Interviewer: A lone tryptophan stands at one end of a phenylalanine-rich site on this target, a redoxin domain-containing protein from an unclassified Thalassotalea.

The target sequence is: MHTGQHVPKVSLPTVNGTQFSNDVLEGKKYLLSFFPFASCPLGHLYLEKLTKLKEEMGSRVHVVAVFESELDHLRKQSRKHMQVFPIVADEFRVYYHLFGVKKSWRGFFTAFFRRFKSVVSGIAHGYFPVELSRRMLSMPLAVLIDEKGDIITMYHGKDEGDHMPVEQVRRFFDA

The starting minibinder is: MREEFREVLIKHGFDDPDEIEEIVEALEEIADSGLDVSEQLERLERLKESIDPKSRNYEFYKALDGIIEILEKYQ

Backbone model:
Amino acid sequence: MHTGQHVPKVSLPTVNGTQFSNDVLEGKKYLLSFFPFASCPLGHLYLEKLTKLKEEMGSRVHVVAVFESELDHLRKQSRKHMQVFPIVADEFRVYYHLFGVKKSWRGFFTAFFRRFKSVVSGIAHGYFPVELSRRMLSMPLAVLIDEKGDIITMYHGKDEGDHMPVEQVRRFFDA
Amino acid sequence: MREEFREVLIKHGFDDPDEIEEIVEALEEIADSGLDVSEQLERLERLKESIDPKSRNYEFYKALDGIIEILEKYQ
Repeated sequence: MHTGQHVPKVSLPTVNGTQFSNDVLEGKKYLLSFFPFASCPLGHLYLEKLTKLKEEMGSRVHVVAVFESELDHLRKQSRKHMQVFPIVADEFRVYYHLFGVKKSWRGFFTAFFRRFKSVVSGIAHGYFPVELSRRMLSMPLAVLIDEKGDIITMYHGKDEGDHMPVEQVRRFFDA
Repeated sequence: MREEFREVLIKHGFDDPDEIEEIVEALEEIADSGLDVSEQLERLERLKESIDPKSRNYEFYKALDGIIEILEKYQ
């Protein structure tokens, strides 16, 4: 998928036992946020920041948080989050491949060493990394979708902690 | 330093030469940046205390010990 294209149908199971479809977001701006692995401490800290943004701005913010994980595992790893937007599992990487999420050992080790304080902070909040698989190598990707359903921005993370800055997400929803 | 990184990775179960070289390249960049890794070494022991020593995750943290020791050597 590329900027300027119309977003495809996205349908994935939620951690609440329902099925999410992006049809429910038709006519609205939204962030489709692809996270690394389900137990990633940096990902969960970012999820907390997005949750805070949703609480601050209310109905103007629409986020879908996508994880490369089995649903039951994601449900366990996401229990501590307030569930103010869909948290969905893409177990087979259907949408990770479709949107072009990359895997990188360089991105993994760069995040571990250069963002170590945030890694420790995430672990201190109870986000223990428990995966040891190639799923842990997926980089963040943020997709901004306008009211027409067109992709206007794709933010490809360069390391596993390189999520779209929350201030950029805020500006998108304020526009 | 590259050969030392390769040896640690192989010892702890990395077996794909292309992956090993990607990791070695990244670690060499980290070493060249002058990053102080003493904090990582100190905290890694606490992380290992909370992990089941029979798990695959524990072996990965042992690989990180070896990597950090090499990084310290070249500071």

How do they meet?

Designer: Every structure and outcome here comes from computation, with no affinity measured. The binder's second helix lies against target Trp105, Arg106 and Phe109, while its third and fourth meet the surface around Phe113 and toward Leu132. The binder has 75 residues, so numbers above 100 always belong to the target. Each round is compared with the baseline, the best design so far.

Interviewer: We begin with E25S and A26W. Glu25 forms a salt bridge with Arg106, and Ala26 rests against that same arginine. What happens?

Designer: The pair is computed to be strongly unfavorable. No reliable pose emerges, so there are no new contacts to read. Tryptophan may be too bulky here, and serine gives up a complementary charge, but either could be responsible.

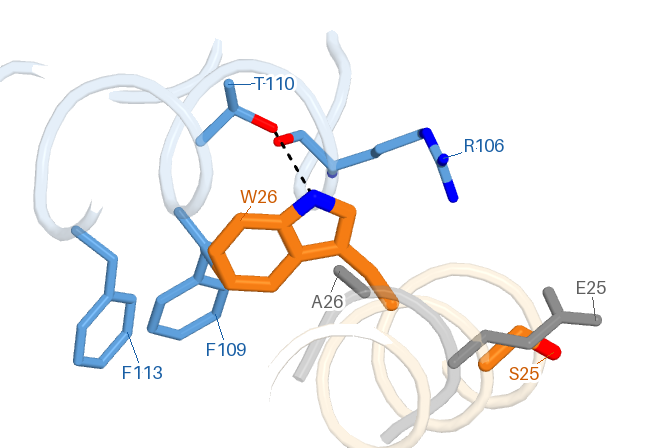
Binder substitutions E25S and A26W appear near target Arg106, Phe109, Thr110 and Phe113, with old side chains gray, new ones orange and target residues blue. Here and below, any dashes link polar atoms that lie close in one sampled model; some don't hold up in repeat predictions, and the text doesn't count them.

Interviewer: What about R46F with D52P? Neither Arg46 nor Asp52 keeps a steady hold on the target.

Designer: This round is computed to be strongly favorable and becomes the baseline. The pose shifts, with Phe46 settling among Phe112, Phe116, Val120 and Ile123, and Pro52 meeting Val130. Nonpolar side chains probably suit these greasy surfaces better than charged ones, though their separate contributions are unknown.

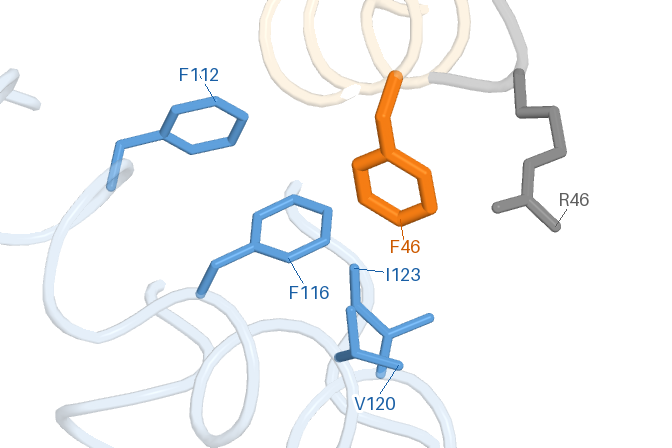
R46F is shown with target Phe112, Phe116, Val120 and Ile123, the old binder overlaid on the new pose.

Interviewer: Next is R43K. Arg43 hydrogen-bonds to the backbone of Phe113 and lies against Phe113 and Phe116.

Designer: Lysine is computed to be favorable, so it carries forward. It retains those contacts and adds Phe112, while binder Gln40 comes against Phe113. Its slimmer tip may fit between the rings more easily than arginine's broad guanidinium group.

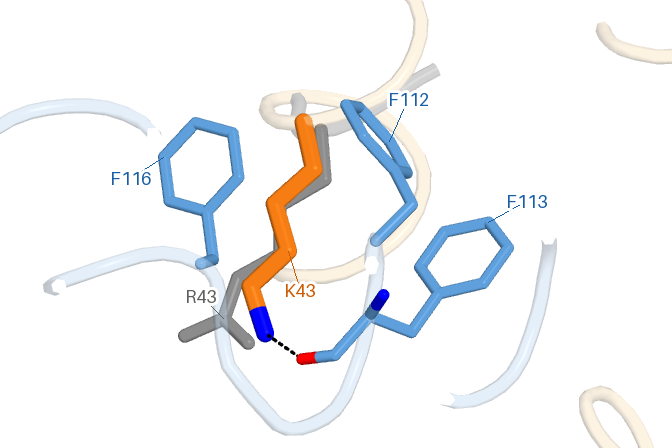
R43K is shown beside target Phe112, Phe113 and Phe116.

Interviewer: And E19D with E22G? Both glutamates touch Trp105 and hydrogen-bond to it, Glu22 through the target backbone. Glu19 also forms a salt bridge with Arg134.

Designer: Together they are computed to be highly unfavorable. Asp19 still touches Trp105 but loses both polar interactions, Gly22 only grazes Arg106, and binder Glu59 loses its bridge to Arg134. Aspartate may lack the reach, and glycine may also loosen the helix.

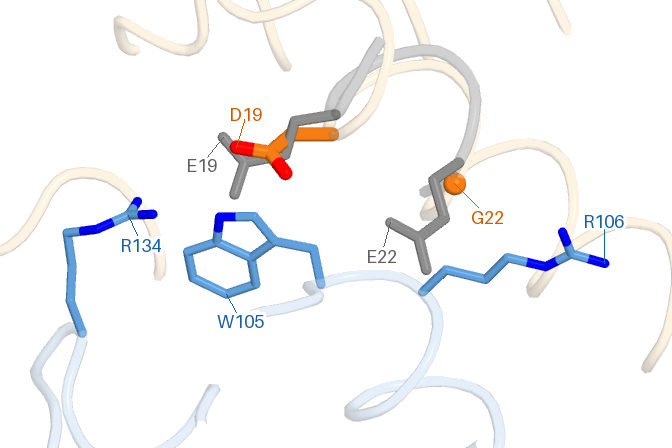
E19D and E22G appear with target Trp105, Arg106 and Arg134, the old binder overlaid on the new pose.

Interviewer: How about K43R with Y58R? Lys43 sits among Phe112, Phe113 and Phe116, and Tyr58 touches Leu132.

Designer: That combination is computed to be unfavorable, and the baseline stands. Arg58 still touches Leu132. Arg43 keeps the backbone hydrogen bond but gives up Phe112, which fits the earlier preference for lysine, although Arg58 may contribute too.

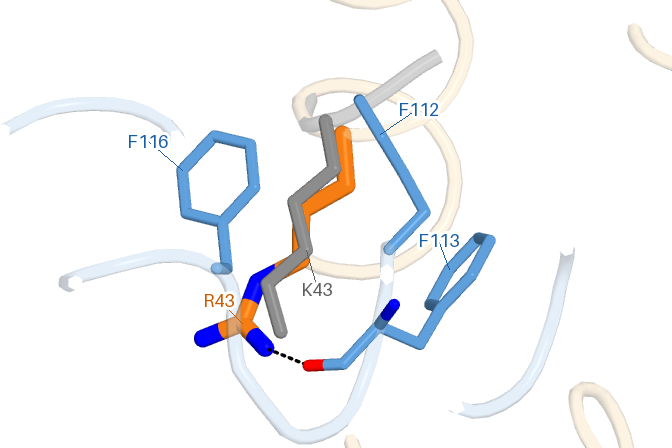
K43R is drawn with target Phe112, Phe113 and Phe116.

Interviewer: Now D32N and S50I. Neither Asp32 nor Ser50 makes a consistent target contact.

Designer: Computed to be favorable, this pair joins the baseline. Ile50 reaches Pro129, while Asn32 remains without a steady partner. Elsewhere, Tyr58 gains Met136 and Glu59 loses its bridge to Arg134. The added nonpolar contact is a plausible cause, but this round doesn't isolate it.

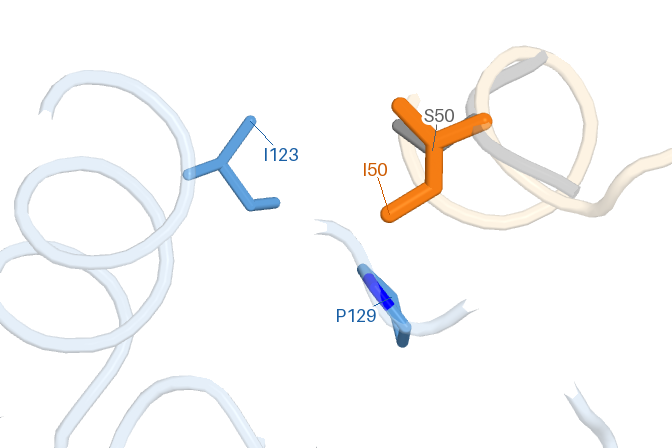
S50I is shown near target Ile123 and Pro129.

Interviewer: Leu44, in the third helix, leans on Phe113. What does L44D do?

Designer: It is computed to be unfavorable by a wide margin. Asp44 makes no lasting contact, the pose shifts, and Lys43 loses both Phe112 and its hydrogen bond to Phe113. Burying a carboxylate beside an aromatic ring is probably too costly, since it must shed water with little in return.

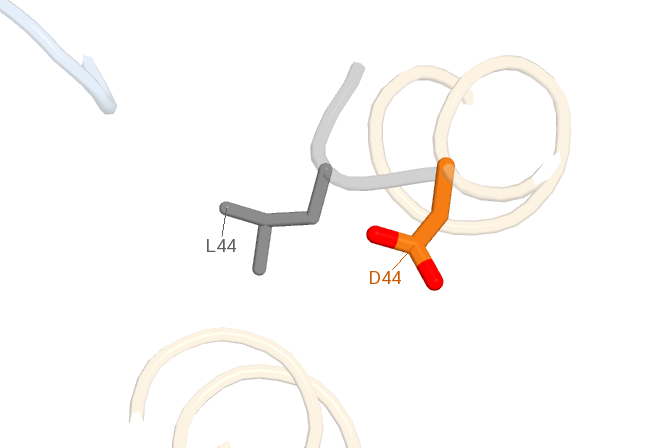
L44D is shown with the old binder overlaid on the new pose and no target residue near enough to draw.

Interviewer: Then come I30V and K54S. Ile30 contacts Phe113, and Lys54 just brushes Val130.

Designer: The result is computed to be strongly unfavorable. Val30 still meets Phe113, but Ser54 has no steady partner. Nearby, Pro52 loses Val130 and Ser55 loses its hydrogen bond to the Leu132 backbone, although Ile51 and Asn57 gain contacts. A rearranged binder loop may be the cause.

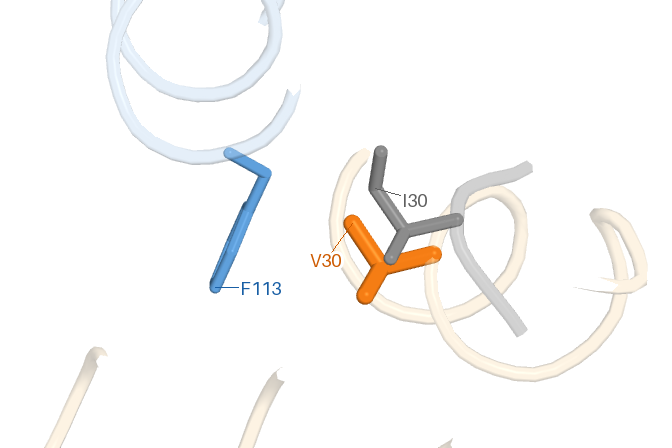
I30V is shown beside target Phe113.

Interviewer: Suppose I30V, at that Phe113 contact, is paired with L35M instead. Leu35 only skims Arg114.

Designer: This version is computed to be about neutral and isn't kept. Val30 and Met35 both touch Phe113, while some contacts elsewhere drop away. That points toward K54S as the problem in the previous round, unless methionine is compensating for valine here.

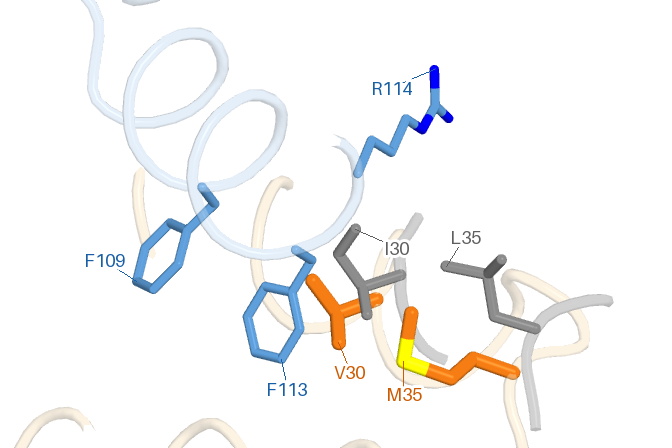
I30V and L35M appear near target Phe109, Phe113 and Arg114.

Interviewer: Phe14, in a binder loop, lies against Trp105. How does F14H fare?

Designer: Histidine is computed to be highly unfavorable. It holds no steady target contact, and Ser55, Tyr58 and Phe60 each lose some packing. The smaller, more polar ring is probably a poorer partner for tryptophan's broad face.

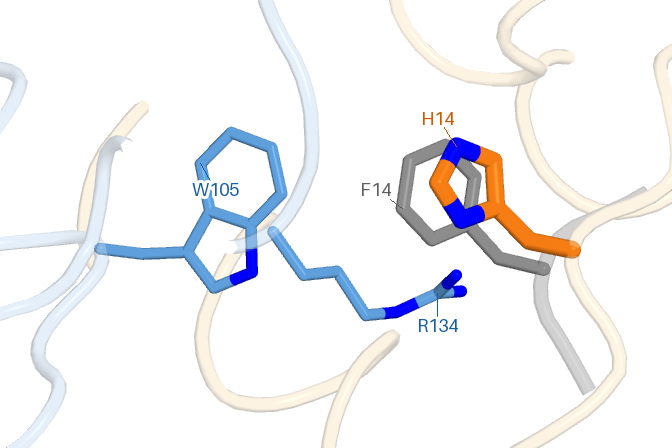
F14H is shown with target Trp105 and Arg134.

Interviewer: What of K43A with Y58R? Lys43 has its phenylalanine contacts and backbone hydrogen bond, and Tyr58 now spans Leu132, Ser133, Arg134 and Met136.

Designer: These substitutions are computed to be strongly unfavorable. Ala43 still touches the phenylalanines but cannot supply the hydrogen bond. Arg58 has no stable contact, and Ser55 lets go of Leu132. Losses in either region could explain the outcome.

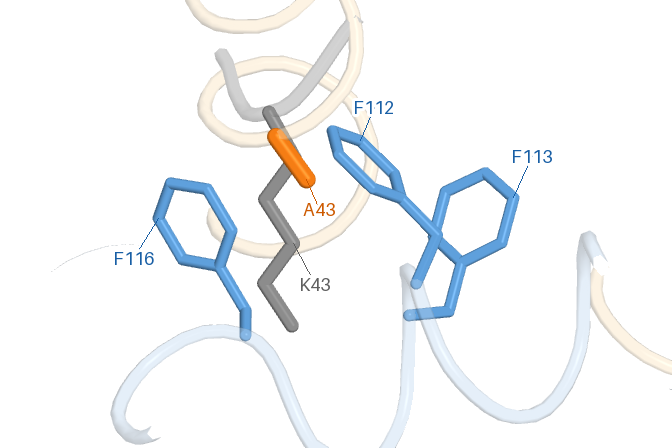
K43A is drawn among target Phe112, Phe113 and Phe116.

Interviewer: Another round pairs K43R with S55P. Lys43 sits as before, while Ser55 touches Leu132 and hydrogen-bonds to its backbone.

Designer: By a large margin, that is computed to be unfavorable. Arg43 again misses Phe112, and Pro55 makes no steady contact. Proline has neither a hydroxyl nor a backbone NH to donate, so it plausibly adds to the cost of arginine.

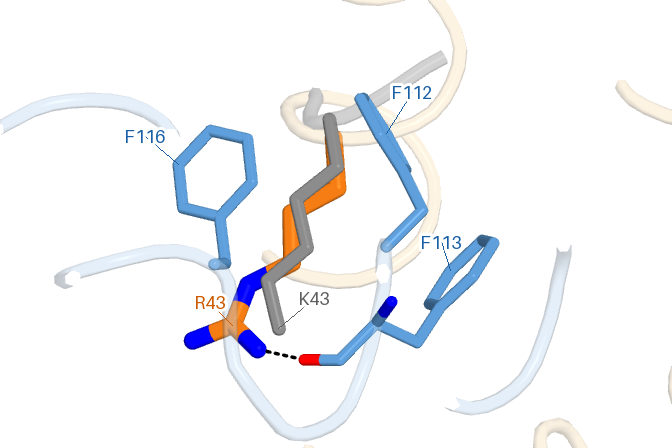
K43R appears alongside target Phe112, Phe113 and Phe116.

Interviewer: Ile51 rests on Leu132. What follows from I51L?

Designer: It is computed to make little difference, so isoleucine stays. Leu51 also meets Leu132, while Glu59 regains its bridge to Arg134 and Tyr58 loses Met136. Either nonpolar shape seems adequate here.

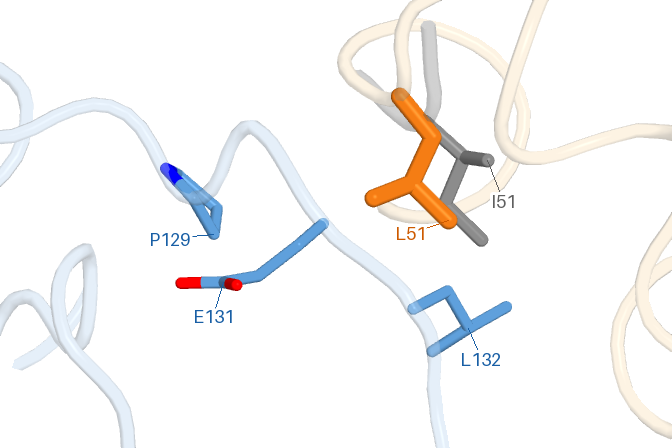
I51L is shown near target Pro129, Glu131 and Leu132.

Interviewer: And I50V, where Ile50 touches Pro129?

Designer: Valine is computed to be roughly neutral, leaving the baseline unchanged. Val50 has no steady target contact, so touching Pro129 appears dispensable. That contact alone therefore doesn't explain the earlier gain from D32N and S50I.

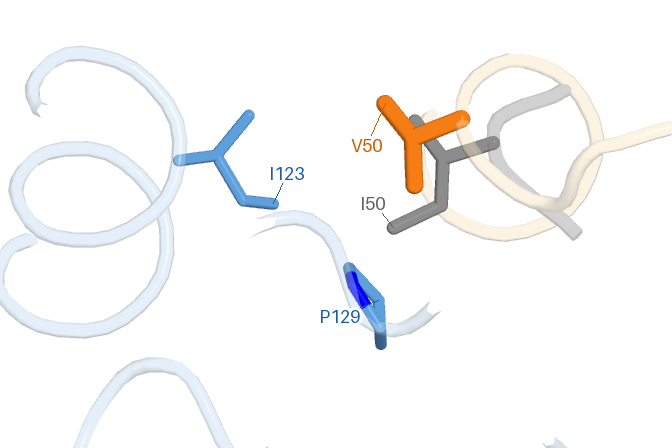
I50V is drawn with target Ile123 and Pro129.

Interviewer: What about L27K with P52K? Leu27 lies against Phe109, and Pro52 against Val130.

Designer: The two lysines are computed to be strongly unfavorable. Neither keeps a target contact, and Ile23 loses Phe109, although Glu29 gains a hydrogen bond to Thr110. Charge probably suits these nonpolar spots poorly, and losing proline may slacken the loop, but the effects can't be separated.

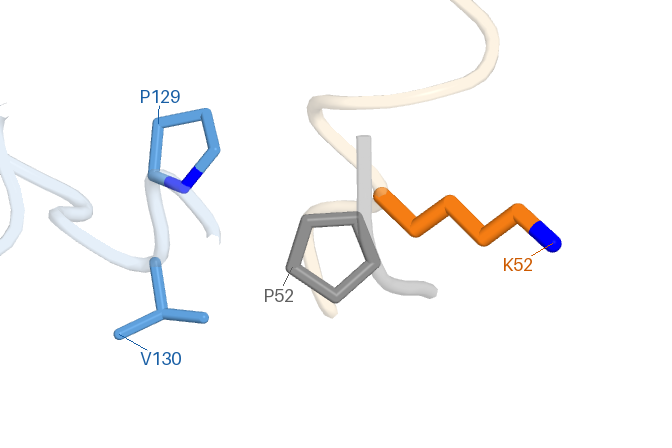
P52K is shown near target Pro129 and Val130.

Interviewer: Which design comes out best overall?

Designer: The one carrying D32N, R43K, R46F, S50I and D52P. It is computed to be far more favorable than the start, with a confidently predicted interface.

Its sequence is: MREEFREVLIKHGFDDPDEIEEIVEALEEIANSGLDVSEQLEKLEFLKEIIPPKSRNYEFYKALDGIIEILEKYQ

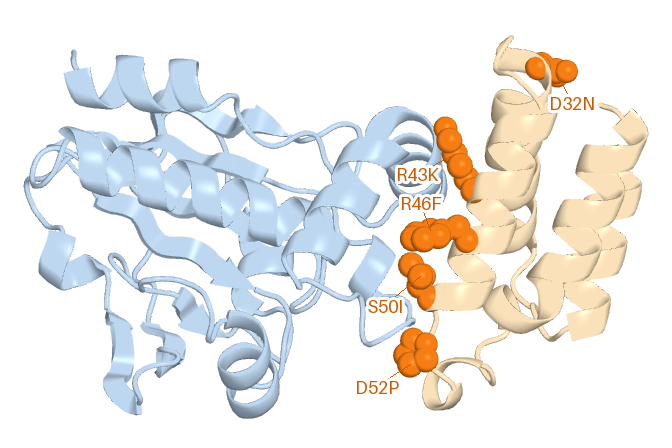
The whole final complex shows the target in pale blue and the binder in pale orange, with side chains that differ from the start as orange spheres.

Interviewer: So what does this target want from a binder?

Designer: The predictions favor a broad nonpolar face with a few well-placed polar groups. Around target Trp105, they favor phenylalanine at binder position 14 and the long, hydrogen-bonding glutamates at 19 and 22. Along the target's phenylalanines, they favor Leu27, Leu44 and the aromatic Phe46. Lysine is preferred to arginine at 43, where its chain lies among the rings and its tip can reach the Phe113 backbone.

Against the target stretch from Val130 to Met136, they favor Pro52, a hydrogen-bonding Ser55 and the broad ring of Tyr58, probably with Lys54 retained. Positions 50 and 51 each tolerate a similar aliphatic side chain.

The clearest preferences are at 14, 43 and 44, each changed alone, while the others rest on paired substitutions. The predictions argue against putting polarity or charge at the nonpolar contacts, shortening the glutamates beside Trp105, and combining a bulky residue at 26 with the loss of Glu25.